User: How does a binder grip a site where greasy side chains lie beside a glycine-rich loop and a few acidic residues? The target is an AraC family ligand binding domain-containing protein from Streptomyces, and the binder is a nanobody.

Target sequence: MEQALWTRARLGRCGPSLDLLTARFDKHVYSPHAHDEFTVGVCVGGSEVIDYRGGHIRTGPGSIVVLAPDEVHTGGPGNATDGYAYRALYADTTLLTEGTLGGLPHFREPLIDDPELAAAILSTHTELSACPDPLETESR

Starting nanobody: EVQLVESGGGLVQTGDSLRLSCAASGSTSSILVTAWFRQAPGKQRELVARVEYNGKTEYADFAKVRFTISRDTAKQTVYLQMSSLRPEDTAVYYCAVGTLFRQYWGQGTQVTVSS

This is the structural model for those sequences.
């Protein structure tokens, strides 16, 4: 079953917001596109192929993908059978620097193999996605 | 949310050692960096030392020789071992952690070094 679940999380009462994506696709292919935000994604299933900066990024579970703002990229299944699933964060670059007490230089490369970092990114994604649901908050 | 509790501060004499502790609780799996800062009366808060999730460390120049930051991931605790303390090390020491987007700060622990 293909799925794209978007969530918008707010950092503090008067703070900035960011978009979160939990996605699973069998055959979906993204046309070339760009975001205003810094994109950090972790593959959680299958394999994705992303055209980026004139090359190809191939992911597997645990792979971290980092895409700079305003840079064109694609996305699609890395093979014919497994589809791809990932969780992504879309945030202004300054948010990353401020949150990490001066930033982590690891985010200079578009494909990162770092299980501890992947786990921390996924934990942050889960935490922010589980912040009070706007609908759930009003139902309380 | 991450909560931080600093401990280990106190009044000591020049030349003594102290070990500060920063215990983290809550959503600790999202922590990417832990750091110690200090603030002396009338001065701006300054970095003392930091340790990243992968063990990489960074120290301020004044701390490079005399202070050591270390991490015990099983206890979710980060330590600052301070040796050869001097009166100019007198300050409130703060633990801070960073996640991808958020910082969390402890309330601070006072270190006072007498002549």
């Amino acid at each position: 079953m293909e799925q794209a679940l978007w969530t918008r999380a707010r950092l503090g009462r008067c703070g900035p917001s960011l978009d979160l994506l939990t996605a699973r696709f069998d055959k979906h292919v993204y046309s070339p596109h760009a975001h205003d935000e810094f994109t950090v994604g972790v593959c959680v299933g299958g394999s994705e192929v992303i055209d980026y900066r004139g090359g190809h990024i191939r992911t597997g579970p645990g792979s971290i993908v980092v895409l700079a703002p305003d840079e064109v990229h694609t996305g699609g299944p890395g093979n014919a059978t497994d589809g791809y699933a990932y969780r992504a964060l879309y945030a202004d670059t300054t948010l990353l620097t401020e949150g990490t007490l001066g930033g982590l230089p690891h985010f200079r490369e578009p494909l990162i193999d770092d299980p501890e970092l992947a786990a921390a990114i996924l934990s942050t994604h889960t935490e922010l996605s589980a912040c009070p649901d706007p609908l759930e908050t009003e139902s309380r | 949310e991450v909560q931080l509790v600093e401990s280990g501060g106190g009044l000591v004499q020049t030349g003594d050692s102290l070990r500060l502790s920063c215990a983290a609780s809550g959503s600790t799996s999202s922590i990417l960096v832990t750091a110690w800062f200090r603030q002396a009366p009338g001065k701006q808060r300054e970095l003392v030392a930091r340790v990243e999730y992968n063990g990489k460390t960074e120290y301020a120049d004044f701390a490079k020789v005399r202070f050591t930051i270390s991490r015990d991931t099983a206890k979710q605790t980060v330590y600052l071992q301070m040796s050869s303390l001097r009166p100019e090390d007198t300050a409130v020491y703060y633990c801070a952690v960073g996640t991808l987007f958020r910082q969390y700060w402890g309330q601070g622990t006072q270190v006072t070094v007498s002549s």

Advisor: It has to cover the hydrophobic surface while finding partners for any polar groups it buries. All structures and binding effects discussed here are computed predictions, not measurements. Numbering runs sequentially along each chain, without an antibody scheme, and mutations are always in the binder.

In the starting design, our current lead, CDR3 sets Leu100 and Phe101 against a largely hydrophobic patch, while CDR1 and CDR2 add packing and hydrogen bonds.

User: Were the binder to carry Leu100Asn and Gln103Tyr, how would it fare against the current lead?

Advisor: Likely far worse. In the lead's CDR3, Leu100 packs against target Phe107, Ile121 and Thr124, and Gln103 hydrogen-bonds to the backbone of target Glu98. The mutant cannot be placed reliably. A polar amide in a greasy patch is a plausible cost, but either mutation could be responsible.

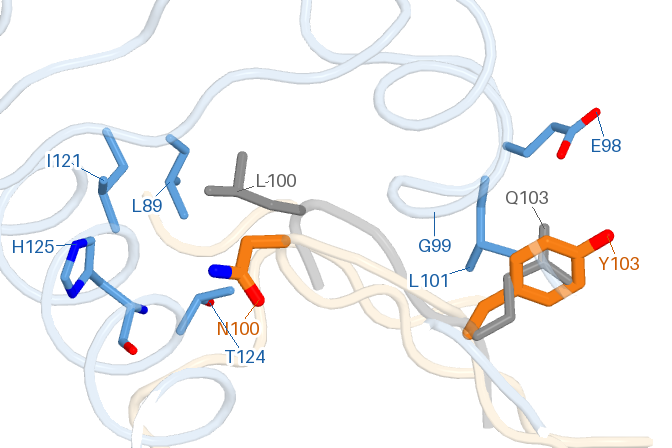
Leu100Asn and Gln103Tyr overlaid on the lead's pose, with old side chains gray, new ones orange, and target residues, including Glu98, Ile121 and Thr124, blue. In every panel, a dashed line is a polar contact in that particular model; the text follows the consensus of the predictions, so the two can differ.

User: If I introduce Val97Leu and Leu100Gly, does binding go down?

Advisor: Yes, predicted binding drops sharply. Binder Val97, in CDR3, only grazes target Leu101. No dependable pose emerges, but glycine removes the side chain that binder Leu100 uses for packing and may also loosen the loop.

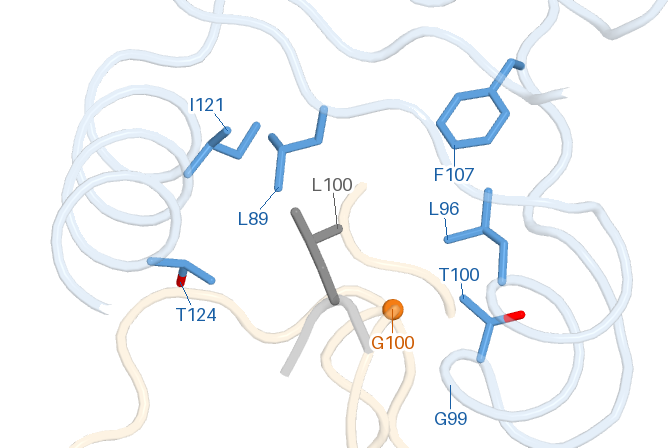
Leu100Gly beside target Phe107, Ile121 and Thr124.

User: Would dropping Glu52Ser with Arg102Phe from the panel mean missing a better binder?

Advisor: No, binding is expected to decline steeply. Glu52 in CDR2 rests against target Leu104, and Arg102 in CDR3 against target Leu11. The mutant's placement is uncertain, and those contacts alone don't explain so large a loss.

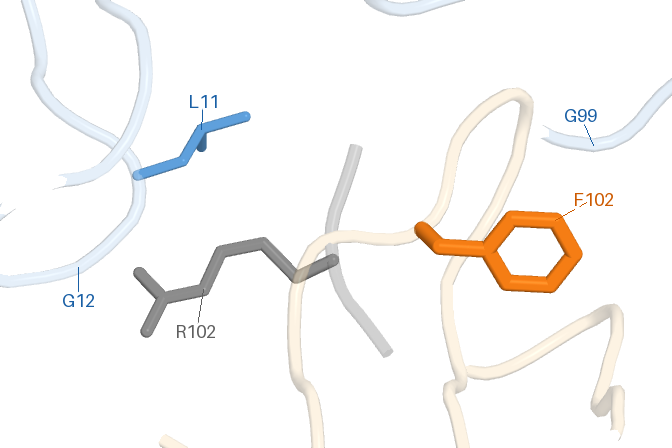
Arg102Phe near target Leu11, Gly12 and Gly99.

User: Would Gly98Trp count as affinity-maturing?

Advisor: No, it erodes predicted affinity. This CDR3 glycine lightly touches target Gly99, Thr100 and Leu101. There may be no room for an indole so near that loop, though there is no trustworthy pose to confirm it.

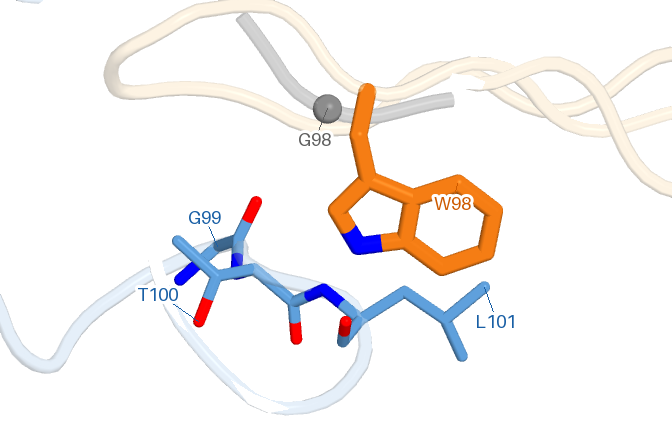
Gly98Trp beside target Gly99, Thr100 and Leu101.

User: How would Gly98Leu with Leu100Val compare with the current lead?

Advisor: Likely worse. The pair adds bulk beside the target loop and shortens the binder side chain that reaches target Phe107. The new contacts are unresolved, but the result fits a preference for glycine at binder position 98.

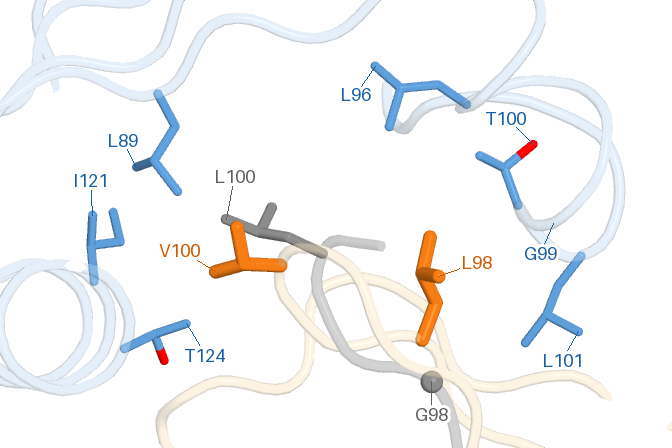
Gly98Leu and Leu100Val among target Leu96, Gly99, Leu101 and Ile121.

User: Does binding go down with Leu32Ile?

Advisor: Yes, it is predicted to drop. Leu32 in CDR1 nestles against target Leu104, Leu117 and Ala120, whereas the mutant has no clear pose. Isoleucine is similarly greasy but branches nearer the backbone, which suggests that shape matters here.

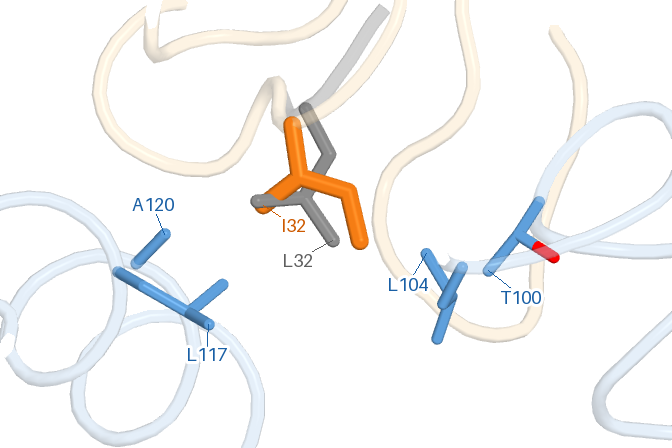
Leu32Ile with target Leu104, Leu117 and Ala120.

User: If I leave out Ser30Phe, do I miss a better binder?

Advisor: No, computed binding declines. Ser30 in CDR1 skims the target helix at Ala120, Ser123, Thr124 and Glu127. A large ring may suit this fairly polar face poorly, although where it would sit is uncertain.

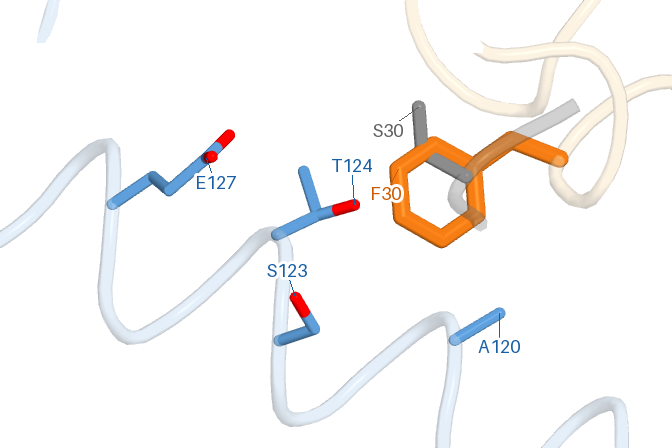
Ser30Phe alongside target Ala120, Ser123, Thr124 and Glu127.

User: Would Leu32Pro with Leu100Phe mature affinity?

Advisor: No, modelled affinity falls heavily. Both binder leucines supply hydrophobic packing, and no reliable arrangement replaces it. Proline could distort CDR1 and phenylalanine could crowd the patch around target Phe107, but their effects can't be separated.

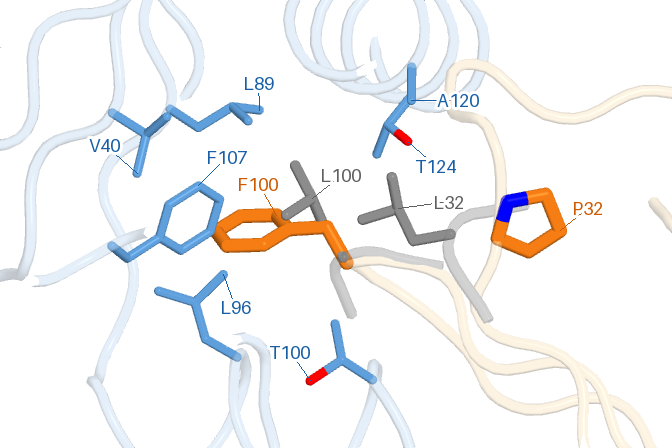
Leu32Pro and Leu100Phe overlaid on the lead's pose, near target Val40, Phe107 and Ala120.

User: How would a mutant carrying Leu32Asn and Tyr53Asp fare?

Advisor: Likely far worse than the current lead. Tyr53 in CDR2 hydrogen-bonds to target Asp114 and lies against it, Glu116 and Leu117. With no firm pose, I can only infer that aspartate repels those acids while asparagine gives up binder Leu32's greasy contacts.

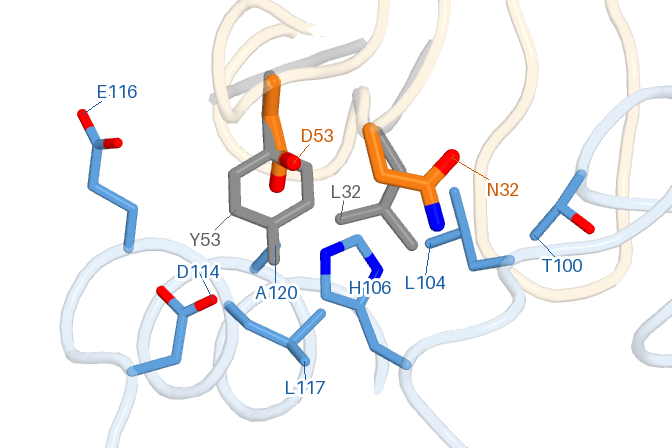
Leu32Asn and Tyr53Asp overlaid on the lead's pose, near target Leu104, Asp114, Glu116 and Leu117.

User: And if I introduce Tyr53Asp alone, does binding go down?

Advisor: Yes, it drops in the prediction, though less than with the pair. The pose is again uncertain, but losing the ring and bringing negative charge toward target Asp114 and Glu116 could both hurt. The comparison suggests that Leu32Asn adds its own penalty.

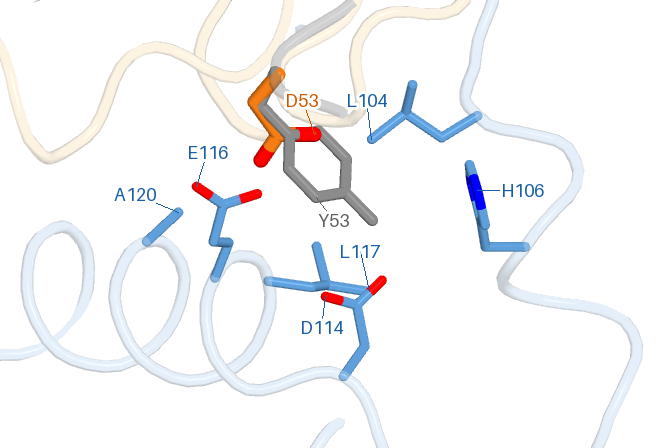
Tyr53Asp overlaid on the lead's pose, near target Asp114, Glu116 and Leu117.

User: Would skipping Leu32Tyr cost me a better binder?

Advisor: No, it is expected to bind more weakly. Tyrosine may be too large for the space by target Leu104, Leu117 and Ala120, though its contacts can't be assigned. As with isoleucine, hydrophobic character seems insufficient without leucine's shape.

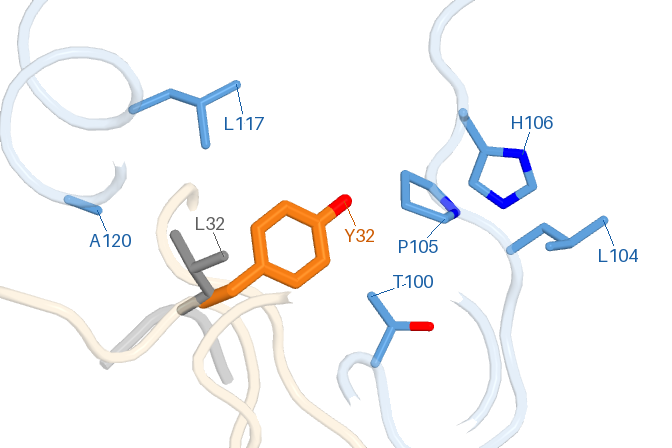
Leu32Tyr among target Leu104, Pro105, Leu117 and Ala120.

User: Is Gln103Glu an affinity-maturing mutation?

Advisor: Yes, predicted affinity rises greatly, and this mutant becomes the current lead. The CDR3 glutamine hydrogen-bonds to the backbone of target Glu98 and touches Gly99 and Leu101. Glutamate instead bonds to the backbone of target Thr100 and packs against Thr97 and Leu101. A carboxylate is a good acceptor for backbone NH groups, which may explain its fit to this loop.

Elsewhere, the backbones of binder Thr99 and Leu100 gain hydrogen bonds to target Thr97, and binder Arg50 meets target Gly102. Binder Ser29 loses its bond to target Ser123, and binder Val33 its contact with target Thr100.

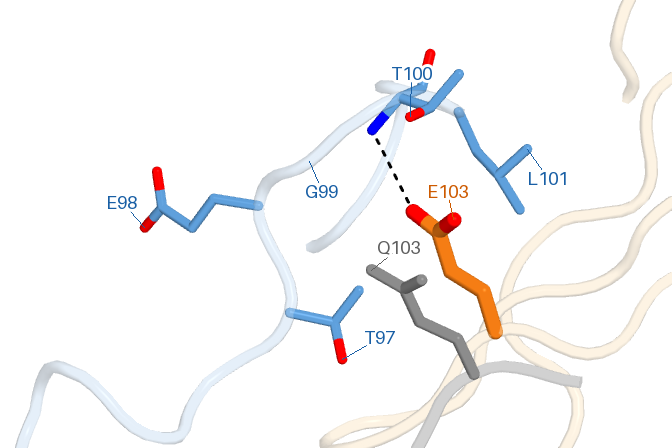
Gln103Glu with target Thr97, Glu98, Gly99, Thr100 and Leu101.

User: Were this lead to carry Glu52Lys and Ala96Gly, how would it fare?

Advisor: Likely better, so both carry forward. Binder residue 52 lies against target Gly103 as either glutamate or lysine, while glycine at the base of CDR3 gives up most of alanine's contact with target Leu101. Binder Glu103 gains packing with target Gly99 and a hydrogen bond to the backbone of target Leu101. Removing the methyl may let that loop settle, and lysine may suit an acidic target, but neither effect is isolated.

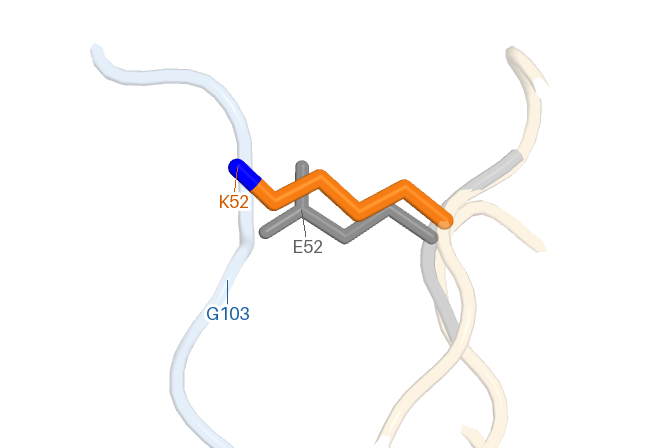
Glu52Lys beside target Gly103.

User: If I add Thr99Gln and Leu100Met, does binding go down?

Advisor: No, predicted binding goes up, making this the current lead. In the preceding lead's model, binder Thr99 only brushes target Leu104 and binder Leu100 contacts target Leu96 and Phe107, with neither showing its earlier bond to target Thr97. Methionine keeps leucine's contacts and also reaches target Val40 and Leu89, and both new CDR3 residues bond to target Thr97 through their backbones. A longer, flexible chain may fill the patch better, though the gain belongs to the pair.

Meanwhile, binder Ser30 packs against target Ser123 and Thr124 and trades a bond to the latter's backbone for one to target Glu127. Binder Glu1 and Ser27 lose their bonds to that glutamate.

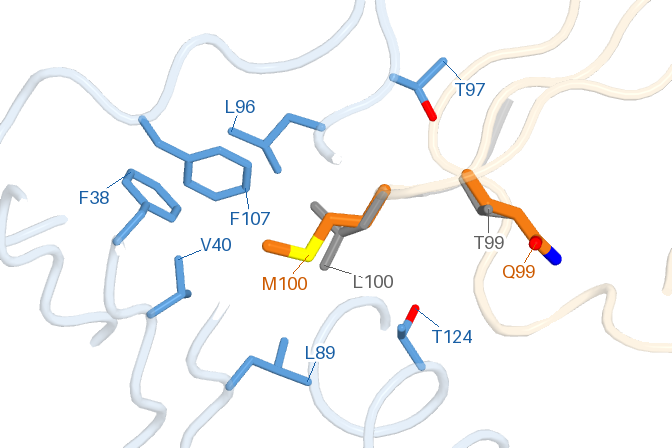
Thr99Gln and Leu100Met with target Val40, Leu89, Leu96, Thr97 and Phe107.

User: Would omitting Tyr53Arg with Met100Phe mean missing a better binder?

Advisor: No, computed binding is far weaker. The mutant has no convincing pose. Arginine might seem suited to target Asp114 and Glu116, but it sacrifices the tyrosine ring, and rigid phenylalanine may not fit where methionine does. Either could drive the loss.

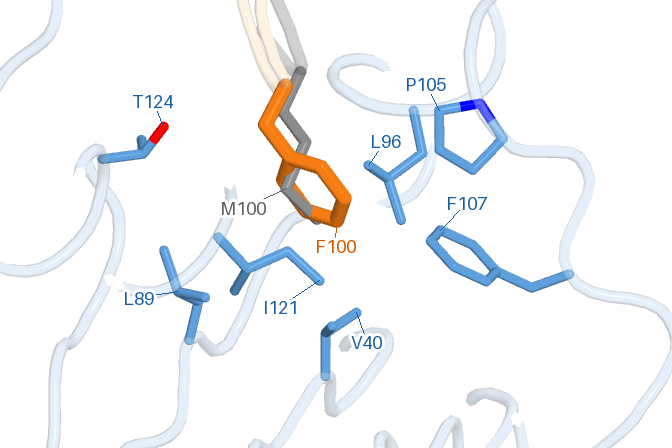
Met100Phe among target Val40, Leu89, Leu96 and Phe107.

User: Would Ser29Thr with Gly96Arg be considered affinity-maturing?

Advisor: No, predicted affinity erodes severely. Binder Ser29 in CDR1 makes only glancing contact with target Ala120 and Ser123, as binder Gly96 does with target Leu101. Arginine could crowd that leucine, but the geometry is unresolved and threonine may contribute.

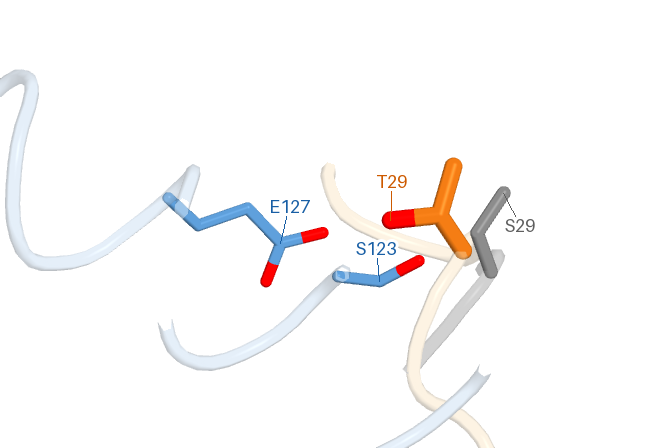
Ser29Thr overlaid on the lead's pose, near target Ser123 and Glu127.

User: How would Ser30Phe with Gln99Asn fare against the current lead?

Advisor: Likely far worse. Binder Phe30 touches target Thr124 but lacks serine's bond to target Glu127. Binder Asn99 lacks glutamine's backbone bond to target Thr97, and binder Met100 loses its own bonds there along with its contact with target Val40. New contacts, including a bond from binder Ser29 to target Glu127, apparently don't compensate. Ser30Phe is also unfavorable alone in the starting design, but its share here is unknown.

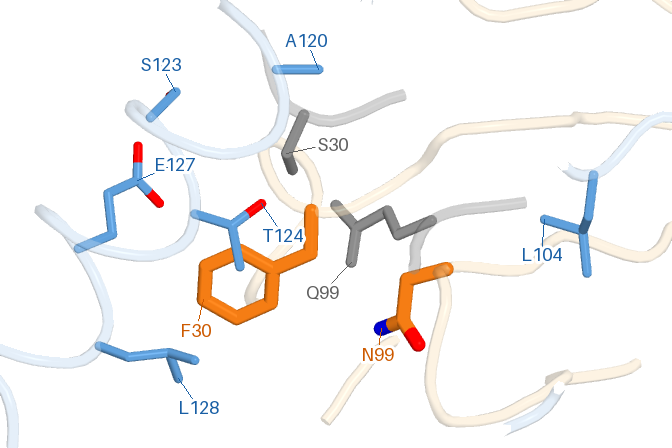
Ser30Phe and Gln99Asn with target Leu104, Ser123, Thr124 and Glu127.

User: Which design comes out best overall?

Advisor: The one carrying Glu52Lys, Ala96Gly, Thr99Gln, Leu100Met and Gln103Glu. It is predicted to bind far better than the start, with a confidently modelled interface.

Its sequence: EVQLVESGGGLVQTGDSLRLSCAASGSTSSILVTAWFRQAPGKQRELVARVKYNGKTEYADFAKVRFTISRDTAKQTVYLQMSSLRPEDTAVYYCGVGQMFREYWGQGTQVTVSS

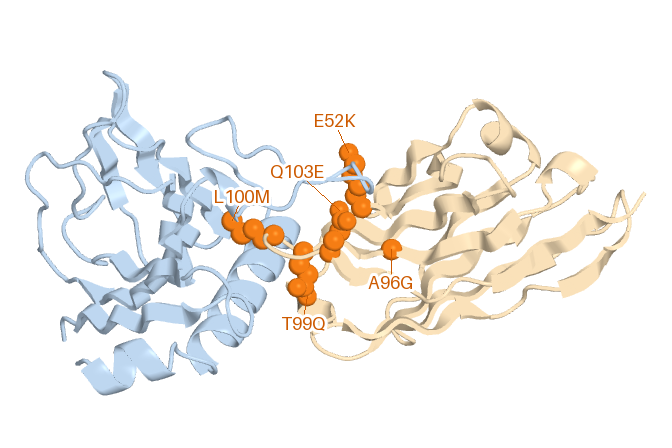
The whole final complex, with the target pale blue, the binder pale orange and side chains that differ from the start as orange spheres.

User: So what does this target want from a binder?

Advisor: The predictions favor a hydrophobic CDR3 tip held by backbone hydrogen bonds. Flexible Met100 reaches target Val40, Leu89, Leu96 and Phe107. Binder Phe101, never varied here, sits among target residues including Leu11, Leu18, Leu95 and Leu128, while the backbone of binder residues 99 to 102 bonds to target Thr97.

Along the target's glycine-rich loop, the clearest preference is glutamate at binder position 103, although its hydrogen bonds vary between models and are absent from the final one. Lysine at 52 with glycine at 96 is favored as a pair, as is glutamine at 99 with methionine at 100. Binder Val33, Phe37 and Trp105 gather around target Leu101, whose backbone bonds to binder Arg50.

Elsewhere on the binder, the predictions favor small, polar Ser30, the particular shape of Leu32 and aromatic Tyr53. They argue against bulk at 30 or 98 and an acid at 53. More tentatively, since the evidence comes only from paired mutations, they disfavor arginine at 96 and short, polar or aromatic side chains at 100.